Changes to a minibinder against the MetE domain protein

The target is the cobalamin-independent methionine synthase MetE C-terminal/archaeal domain-containing protein.

Target sequence: MKRSESRILTTHTGSLPRSPELQELLRSRLDPKDGEAEEFRTGVDEGVADVVAKQAEIGIDVINDGEQGRVQYATYVKDRLHGFDGEQVLRARPRLDMVDFPEFATQSGVSSSSTIPWPACTGPISWKDKDAVQRDIQRLKNATSGVETEEVFMTAASPGVIANFLPNEHYPSEEEYLYALADVMKDDYKAIVDSGLLLQIDCPDLAMTRVTQFSDLSQDQFIKIVEMHVEVLQYALAGLAPDRMRLHLCWGNTEGPHHQDVPLKEIINIVLKVQPLGISFEGANPRHAHEWKVWEDVKLPEGKVIIPGVLDTTTNFIEHPELIAERTVRYASVVGKENMMVGSDCGFGTSAWGRRVESRIAWAKLESMVEGARLASQQLW

Starting binder sequence: MSELKKKKKELLKFVLEIAKMKGVSVSKELKKYLKKIEKESDNEEETKKRFSNVLLFVLSSAI

Modelled complex:
Amino acid sequence: MKRSESRILTTHTGSLPRSPELQELLRSRLDPKDGEAEEFRTGVDEGVADVVAKQAEIGIDVINDGEQGRVQYATYVKDRLHGFDGEQVLRARPRLDMVDFPEFATQSGVSSSSTIPWPACTGPISWKDKDAVQRDIQRLKNATSGVETEEVFMTAASPGVIANFLPNEHYPSEEEYLYALADVMKDDYKAIVDSGLLLQIDCPDLAMTRVTQFSDLSQDQFIKIVEMHVEVLQYALAGLAPDRMRLHLCWGNTEGPHHQDVPLKEIINIVLKVQPLGISFEGANPRHAHEWKVWEDVKLPEGKVIIPGVLDTTTNFIEHPELIAERTVRYASVVGKENMMVGSDCGFGTSAWGRRVESRIAWAKLESMVEGARLASQQLW
Amino acid sequence: MSELKKKKKELLKFVLEIAKMKGVSVSKELKKYLKKIEKESDNEEETKKRFSNVLLFVLSSAI
């Protein structure tokens, strides 16, 4: 993993805006028809080539495929693995923060008599399409072959985030389910690292799930969940080179109160036990922007790099480059300029029906990040 | 009508409220697509399944 040796390097979290054409192709995946697979594949090829070119054009140093072909960042594995053929009833439980602000979230009135099916693990986890990751890798390599960049990364879902979206109805315990997921997903992690790409493991299960899946637990009980998920990650990543990996954790890329989010200080020392050298997290939104101070008291293990978000992925404000520079210099003051790079809080990808941040605004925010990193580098070097 | 039409409207309301509870911004395009499903589907089970597929796609936080 390249380090910020003469300037602050820039990256992002993984997902980037899709063209309207690719969004329509993504919608068609909800009710796929015979013969549409080639059109979707071609649309993804074009989308990846386009976002790779845009990332390089604006000067982002560590780039990816923008997750252009990924229908959902975690549940994409449902179509690659056996074990998810069954269903359960979707649990309609509000986020812990939404409970305190029902007028913001929704009117009370969700009927408990209404039911919606939801995919679940109802059988043994094994590979259905083990080669799918190789097709993703080849597409990204093709798109980057004529492009100058410092490094290229590919995202993969953690066992914990898969389990968050695809509940266990088969294994005797959640721990056994997590290790069953790890036993297959380690093949994807290894394939990405062996290809020469950086692996990013997406781990919202280490933070976001405090207010979703584990909203009924105490904070001390949630911390034990984080410890178990970290142990499962350590198992899944065993034998892989730490300098070829980074981890992203987040509290959820949604506008809202977030006042019940687990503080970074309560989880970060556990998270730092994982093998990946890069640790990506939210640092720009109003709920977490103050948490740069956590690093005053946290000893960063030798070789690790933090990747704080310096732009908010929930708003259509274009952060001023000087604000990004201030955030960057502040983090450098507590961890050292060579022990960090900067990125976005979360991704800019959208569902098939639109996006939280407008596409041109998202690219303008990323341009502002590159300029802000340049300004910070002038101060630091 | 009918009992089916009433059930489909109740399911549509339920799906929209689930999305809001999870903090998903409900766009005009999403509402249009869900209403299209409501009108096109021939029975309650088909309606539930198609709504579930939409929820699966939209209940992700972008990372």
């Amino acid at each position: 993993m390249k380090r910020s040796e003469s300037r602050i390097l820039t990256t992002h979290t993984g997902s980037l805006p899709r063209s309207p054409e690719l969004q329509e192709l993504l919608r068609s995946r909800l009710d796929p028809k015979d013969g549409e697979a080639e059109e979707f594949r071609t649309g993804v090829d074009e989308g990846v080539a386009d976002v790779v070119a845009k990332q390089a054009e604006i000067g982002i140093d560590v780039i990816n495929d923008g997750e252009q072909g990924r229908v959902q960042y975690a549940t994409y594995v449902k179509d690659r693995l056996h074990g998810f053929d069954g269903e359960q009833v979707l649990r309609a439980r509000p986020r812990l923060d939404m409970v305190d602000f029902p007028e913001f979230a929704t009117q009370s009135g969700v009927s408990s008599s209404s039911t919606i099916p939801w995919p679940a693990c109802t059988g043994p986890i094994s590979w259905k399409d083990k080669d799918a990751v190789q097709r993703d890798i080849q597409r990204l390599k093709n798109a980057t072959s004529g492009v100058e960049t410092e490094e290229v990364f590919m995202t993969a879902a953690s066992p914990g985030v898969i389990a968050n979206f695809l509940p266990n109805e088969h294994y005797p315990s959640e721990e056994e389910y997590l290790y069953a997921l790890a036993d297959v997903m380690k093949d994807d992690y290894k394939a990405i690292v062996d290809s020469g790409l950086l692996l990013q493991i997406d781990c919202p299960d280490l933070a976001m799930t405090r207010v979703t899946q584990f909203s009924d637990l105490s904070q001390d009980q949630f911390i034990k969940i984080v410890e178990m998920h970290v142990e499962v990650l350590q198992y899944a990543l065993a034998g892989l080179a730490p300098d070829r990996m980074r981890l992203h954790l987040c509290w959820g890329n949604t506008e809202g109160p977030h006042h019940q989010d687990v503080p970074l200080k309560e989880i970060i020392n556990i998270v730092l036990k994982v093998q990946p050298l890069g640790i990506s997290f939210e640092g720009a939104n109003p709920r977490h922007a103050h948490e740069w101070k956590v690093w005053e008291d946290v000893k960063l293990p030798e070789g690790k790099v933090i990747i704080p978000g310096v732009l908010d992925t929930t708003t259509n404000f274009i952060e001023h480059p000087e604000l990004i520079a201030e955030r960057t210099v502040r983090y450098a003051s507590v961890v050292g300029k060579e022990n960090m790079m900067v990125g976005s809080d979360c991704g800019f990808g959208t569902s098939a029906w639109g996006r939280r941040v407008e596409s041109r605004i998202a690219w303008a925010k990323l341009e502002s990040m590159v300029e802000g990193a340049r300004l910070a580098s002038q101060q630091l070097w | 009508m009918s009992e089916l039409k009433k059930k489909k409207k109740e399911l549509l309301k339920f799906v929209l409220e689930i999305a809001k509870m999870k903090g998903v911004s409900v766009s005009k395009e999403l509402k249009k697509y869900l209403k299209k499903i409501e009108k096109e589907s021939d029975n309650e089970e088909e309606t539930k399944k198609r709504f579930s597929n939409v929820l699966l796609f939209v209940l992700s936080s972008a990372i």

All structures and effects on binding described here are computed, not measured.

The first design makes the change L56F. L56, in the binder's third helix, rests against the target's T75, K78, W118 and P119. The design is predicted to bind about as tightly as the start, which stays the best design so far. Phenylalanine keeps those neighbours and also reaches target L166, so the site seems to have room for a ring without rewarding it.

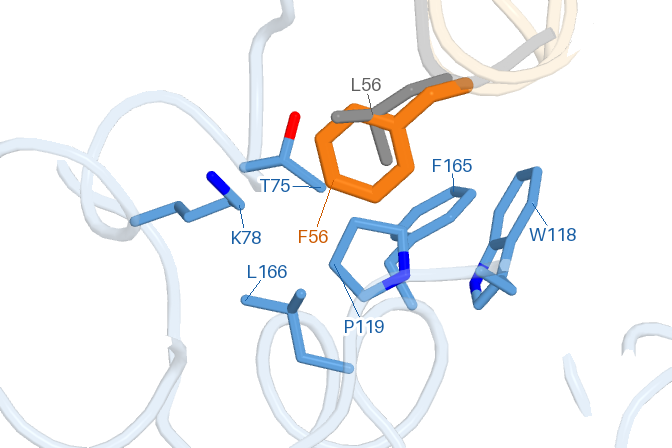
L56F beside target W118, P119 and L166, with the old side chain gray, the new one orange and target residues blue. Throughout, dashed lines are the polar contacts of just the one model drawn; the text goes by what most predictions agree on, which may be fewer bonds.

The next design carries S25K/N53D. Binder S25, in a loop, has no lasting target contact, and N53 in the third helix only grazes target L30. Predicted binding is essentially unchanged, and the pair is dropped. K25 brushes target R356, while D53 still grazes L30. Both probably lie too far out for their new charges to matter.

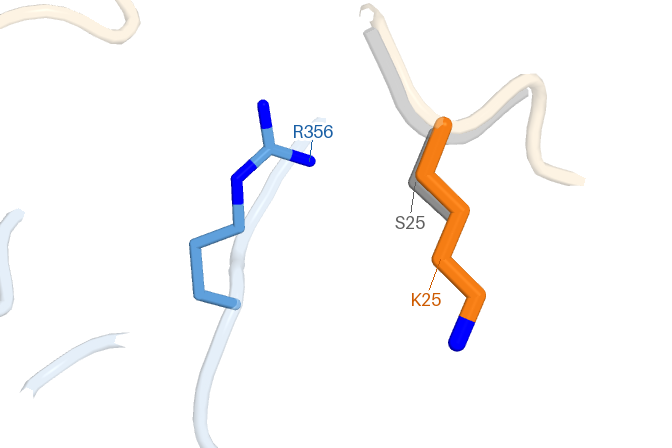
S25K near target R356.

In E29I/I63Y, the first change replaces a second-helix glutamate that forms a salt bridge with target R27 and leans on W353. The second replaces the binder's last residue, which sits among target Y73, D202, P204 and C250. This design is predicted to bind more weakly than the start. It cannot be placed reliably on the target, so its contacts are unknown. Either the missing charge or the bulkier end could be responsible.

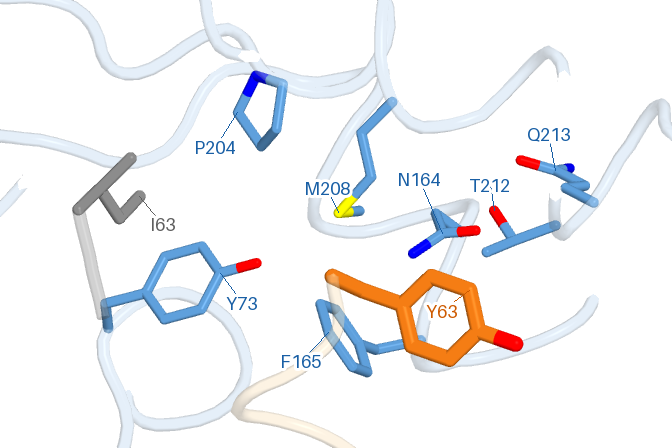
I63Y, laid onto the earlier pose, near target Y73, F165, P204 and M208.

F14L/V15N alters the first helix, where F14 lies against target A92, V110, S114, T115 and I116, and V15 also meets I116. The pair is predicted to bind far more weakly than the start. Again the modelled placement is uncertain. Shrinking the aromatic residue and making its neighbour polar plausibly weakens a hydrophobic patch, though the two effects cannot be separated.

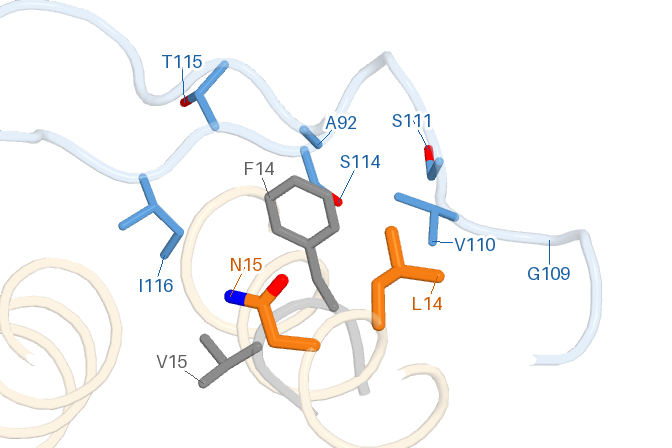
F14L/V15N, laid onto the earlier pose, near target A92, V110 and I116.

I63V removes one carbon from the terminal side chain that contacts target Y73, D202, P204 and C250. The result is predicted to bind more tightly and becomes the best design so far. Valine settles against target Y73, F165, P204 and M208, and elsewhere binder Y33 gains a hydrogen bond to target D31. A smaller branched residue may let the tail seat more comfortably in this largely hydrophobic pocket.

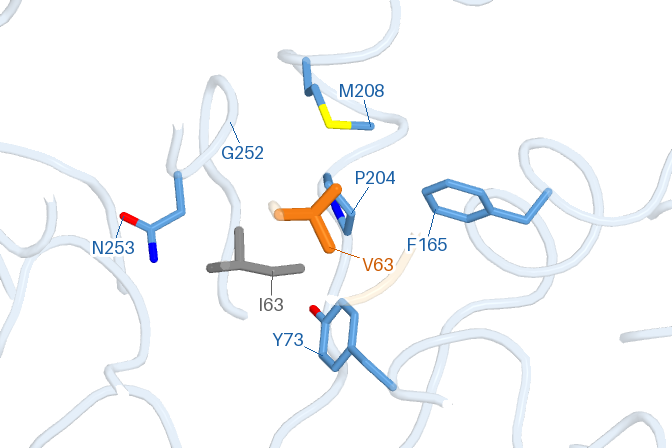
I63V, with the old binder laid onto the new pose, among target Y73, F165, P204 and M208.

On that background comes K22N/L56F. K22, ending the first helix, hydrogen bonds to the backbone of target R93, while L56 touches target Q72, K78, W118 and P119. Predicted binding stays about level, and the design is set aside. N22 makes only glancing contact with target R93, R95 and T254, and F56 again reaches L166. A new backbone hydrogen bond between binder M21 and target R95 may offset the one lost with the lysine.

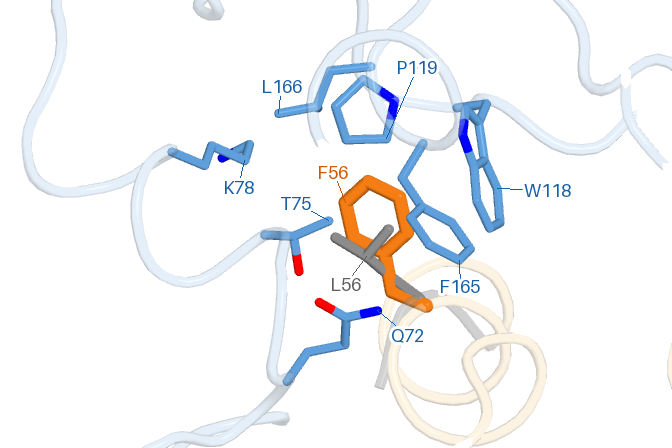
L56F among target Q72, K78, W118, P119 and L166.

K22N/F57E also builds on I63V. It replaces the lysine bonded to target R93 and a third-helix ring lying against target L30, V71, S351, A352 and W353. This combination is predicted to bind more tightly, and both changes are carried forward. E57 stays against target L30 and W353 while hydrogen bonding to S351 and the backbone of A352, and N22 behaves as before. The polar groups of this target loop may suit glutamate better than a ring, but F57E is never tested alone.

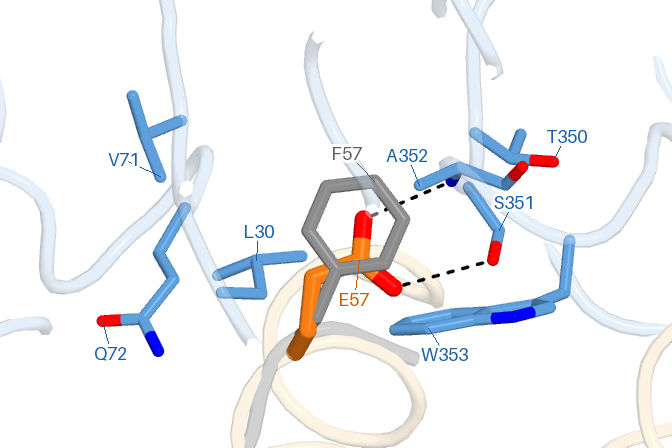
F57E beside target L30, S351, A352 and W353.

Next is F14T/V63F. In the best design so far, F14 contacts target V110, S114, T115 and I116, and V63 contacts F165, P204 and M208. The design is predicted to bind more weakly and is not kept. T14 hardly reaches the target, whereas F63 finds a different set of target neighbours, including Y73, A74, V161 and C250. Lost packing at position 14, excess bulk at 63, or both could explain the result.

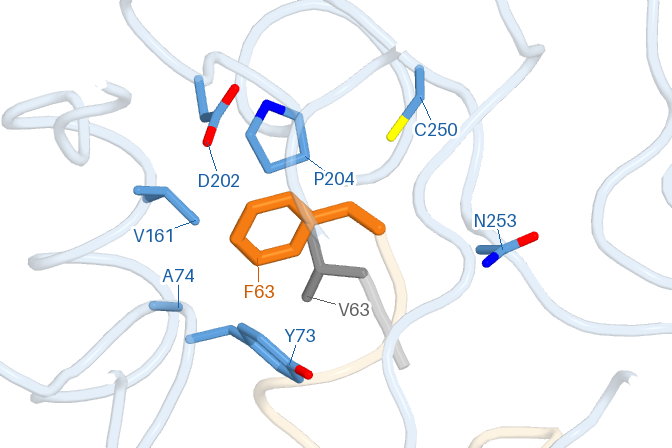
V63F among target Y73, V161, D202, P204 and C250.

G23Y/S60Y replaces two small loop residues. G23 only skims target R95, M98, T254 and E255, and S60 touches target F165. With both tyrosines, the binder is predicted to bind more tightly and becomes the best design so far. Y23 lies against target R95, M98, T254, G256 and P257. Y60 meets target F165 and T212, and its backbone hydrogen bonds to Y73. The rings probably fill space left open before, though their separate shares are unknown.

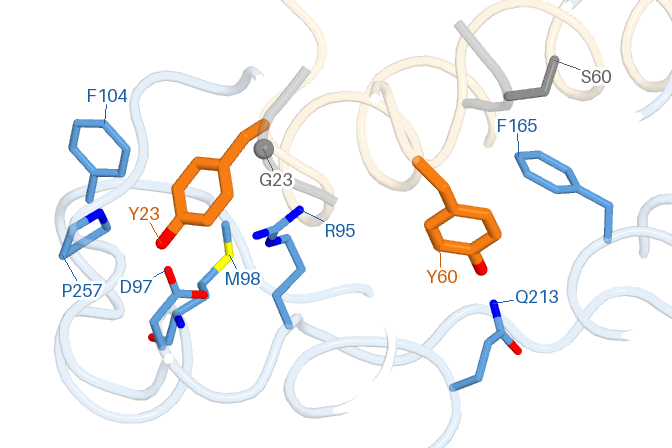
G23Y/S60Y near target R95, M98, F165 and P257.

L56F/A62Q is made on this new background, where L56 touches target T75, W118 and P119, and A62 in the tail nestles against Y73, P204 and M208. The design is predicted to bind far more weakly and is discarded. F56 makes its familiar contacts, but Q62 leaves the alanine's site for target N253 and T254, and binder S61 loses its backbone hydrogen bond to N253. Since L56F made little difference earlier, the likelier cause is that glutamine is too large and displaces the tail, although no design isolates it.

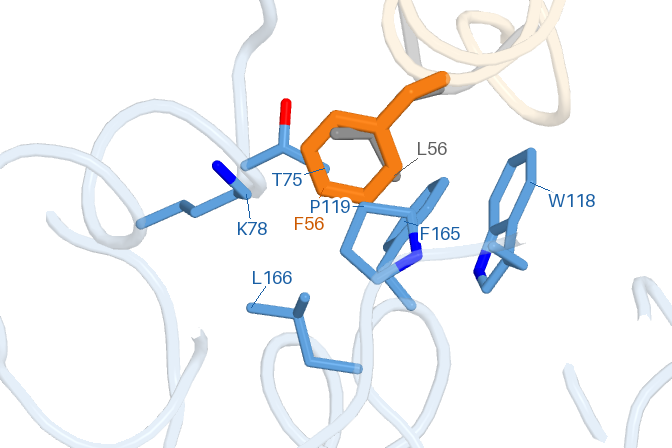
L56F near target T75, W118, P119 and L166.

M21Q/Y60T changes a first-helix methionine resting on target A92, R93 and P94, along with the tyrosine beside target F165 and T212. It is predicted to bind far more weakly than the best design so far. Both new residues make only faint contact, and the backbone hydrogen bond to target Y73 disappears. Packing seems to loosen at two separate sites.

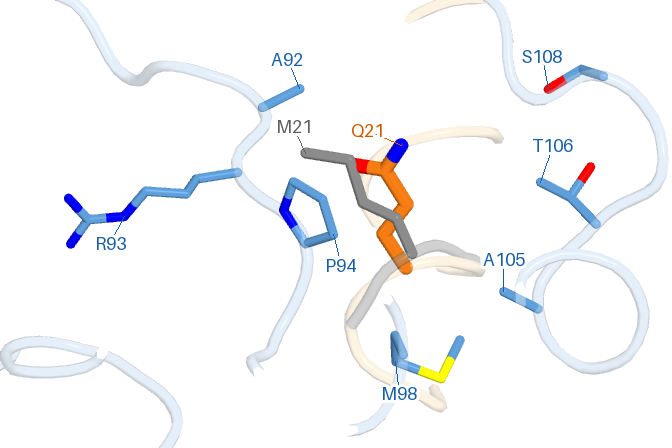
M21Q near target A92, R93, P94 and M98.

M21Q/Y33E pairs the same methionine change with one in the second helix, where Y33 lies on target L30 and W353 and hydrogen bonds to D31. This design is predicted to bind more weakly, so neither change is kept. Q21 again sits loosely, E33 retains only the W353 contact, and binder K36 loses its salt bridge to target D31. A carboxylate near D31 may be repelled, but the methionine's lost packing could also account for the drop.

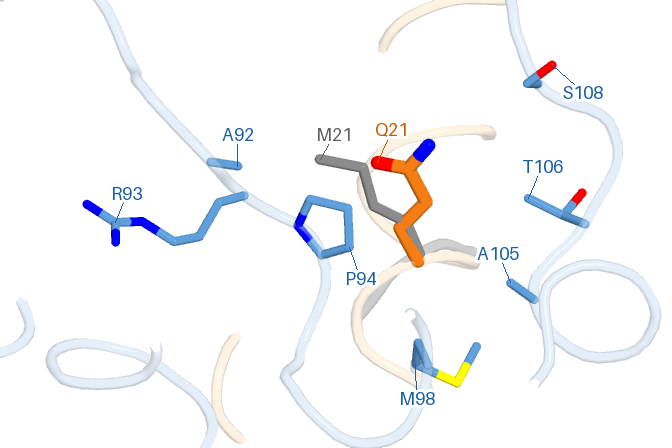
M21Q beside target P94, M98, A105 and T106.

Y60T by itself replaces the ring that meets target F165 and T212, at the residue whose backbone bonds to Y73. The binder is predicted to bind far more weakly than the best design so far. Threonine touches target Q72 and F165 but loses T212 and the Y73 bond. This change alone is thus enough for a large predicted loss, probably because a short side chain cannot span the site as tyrosine does.

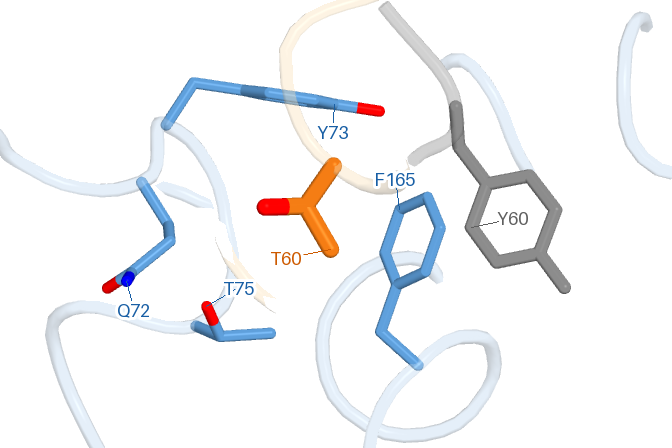
Y60T, with the old binder laid onto the new pose, near target Q72, Y73 and F165.

The best design overall is K22N/G23Y/F57E/S60Y/I63V. It is predicted to bind far more tightly than the start, and its interface is modelled with confidence.

Final binder sequence: MSELKKKKKELLKFVLEIAKMNYVSVSKELKKYLKKIEKESDNEEETKKRFSNVLLEVLYSAV

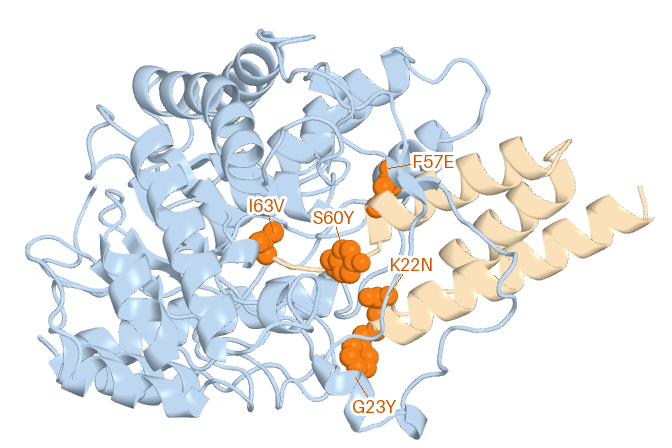
The final complex, with the target pale blue, the binder pale orange and the changed side chains as orange spheres.

The predictions favor a binder whose tail combines a tyrosine at 60, against target F165 and T212, with small nonpolar residues, alanine at 62 and valine at 63, near target Y73 and P204. Along the first helix they favor large hydrophobic side chains, F14 by target I116 and M21 by P94, followed by a loop tyrosine at 23. Around target L30 and W353, they favor residues that both pack and hydrogen bond: Y33, which reaches target D31, and E57, which in the final model also forms a salt bridge with target R29. Position 56 accepts leucine or phenylalanine against target W118.

The clearest change to avoid is threonine at 60. Evidence from paired changes also argues against bulky residues at 62 or 63, smaller or more polar ones at 14, 15 and 21, an acid at 33, and the loss of glutamate at 29.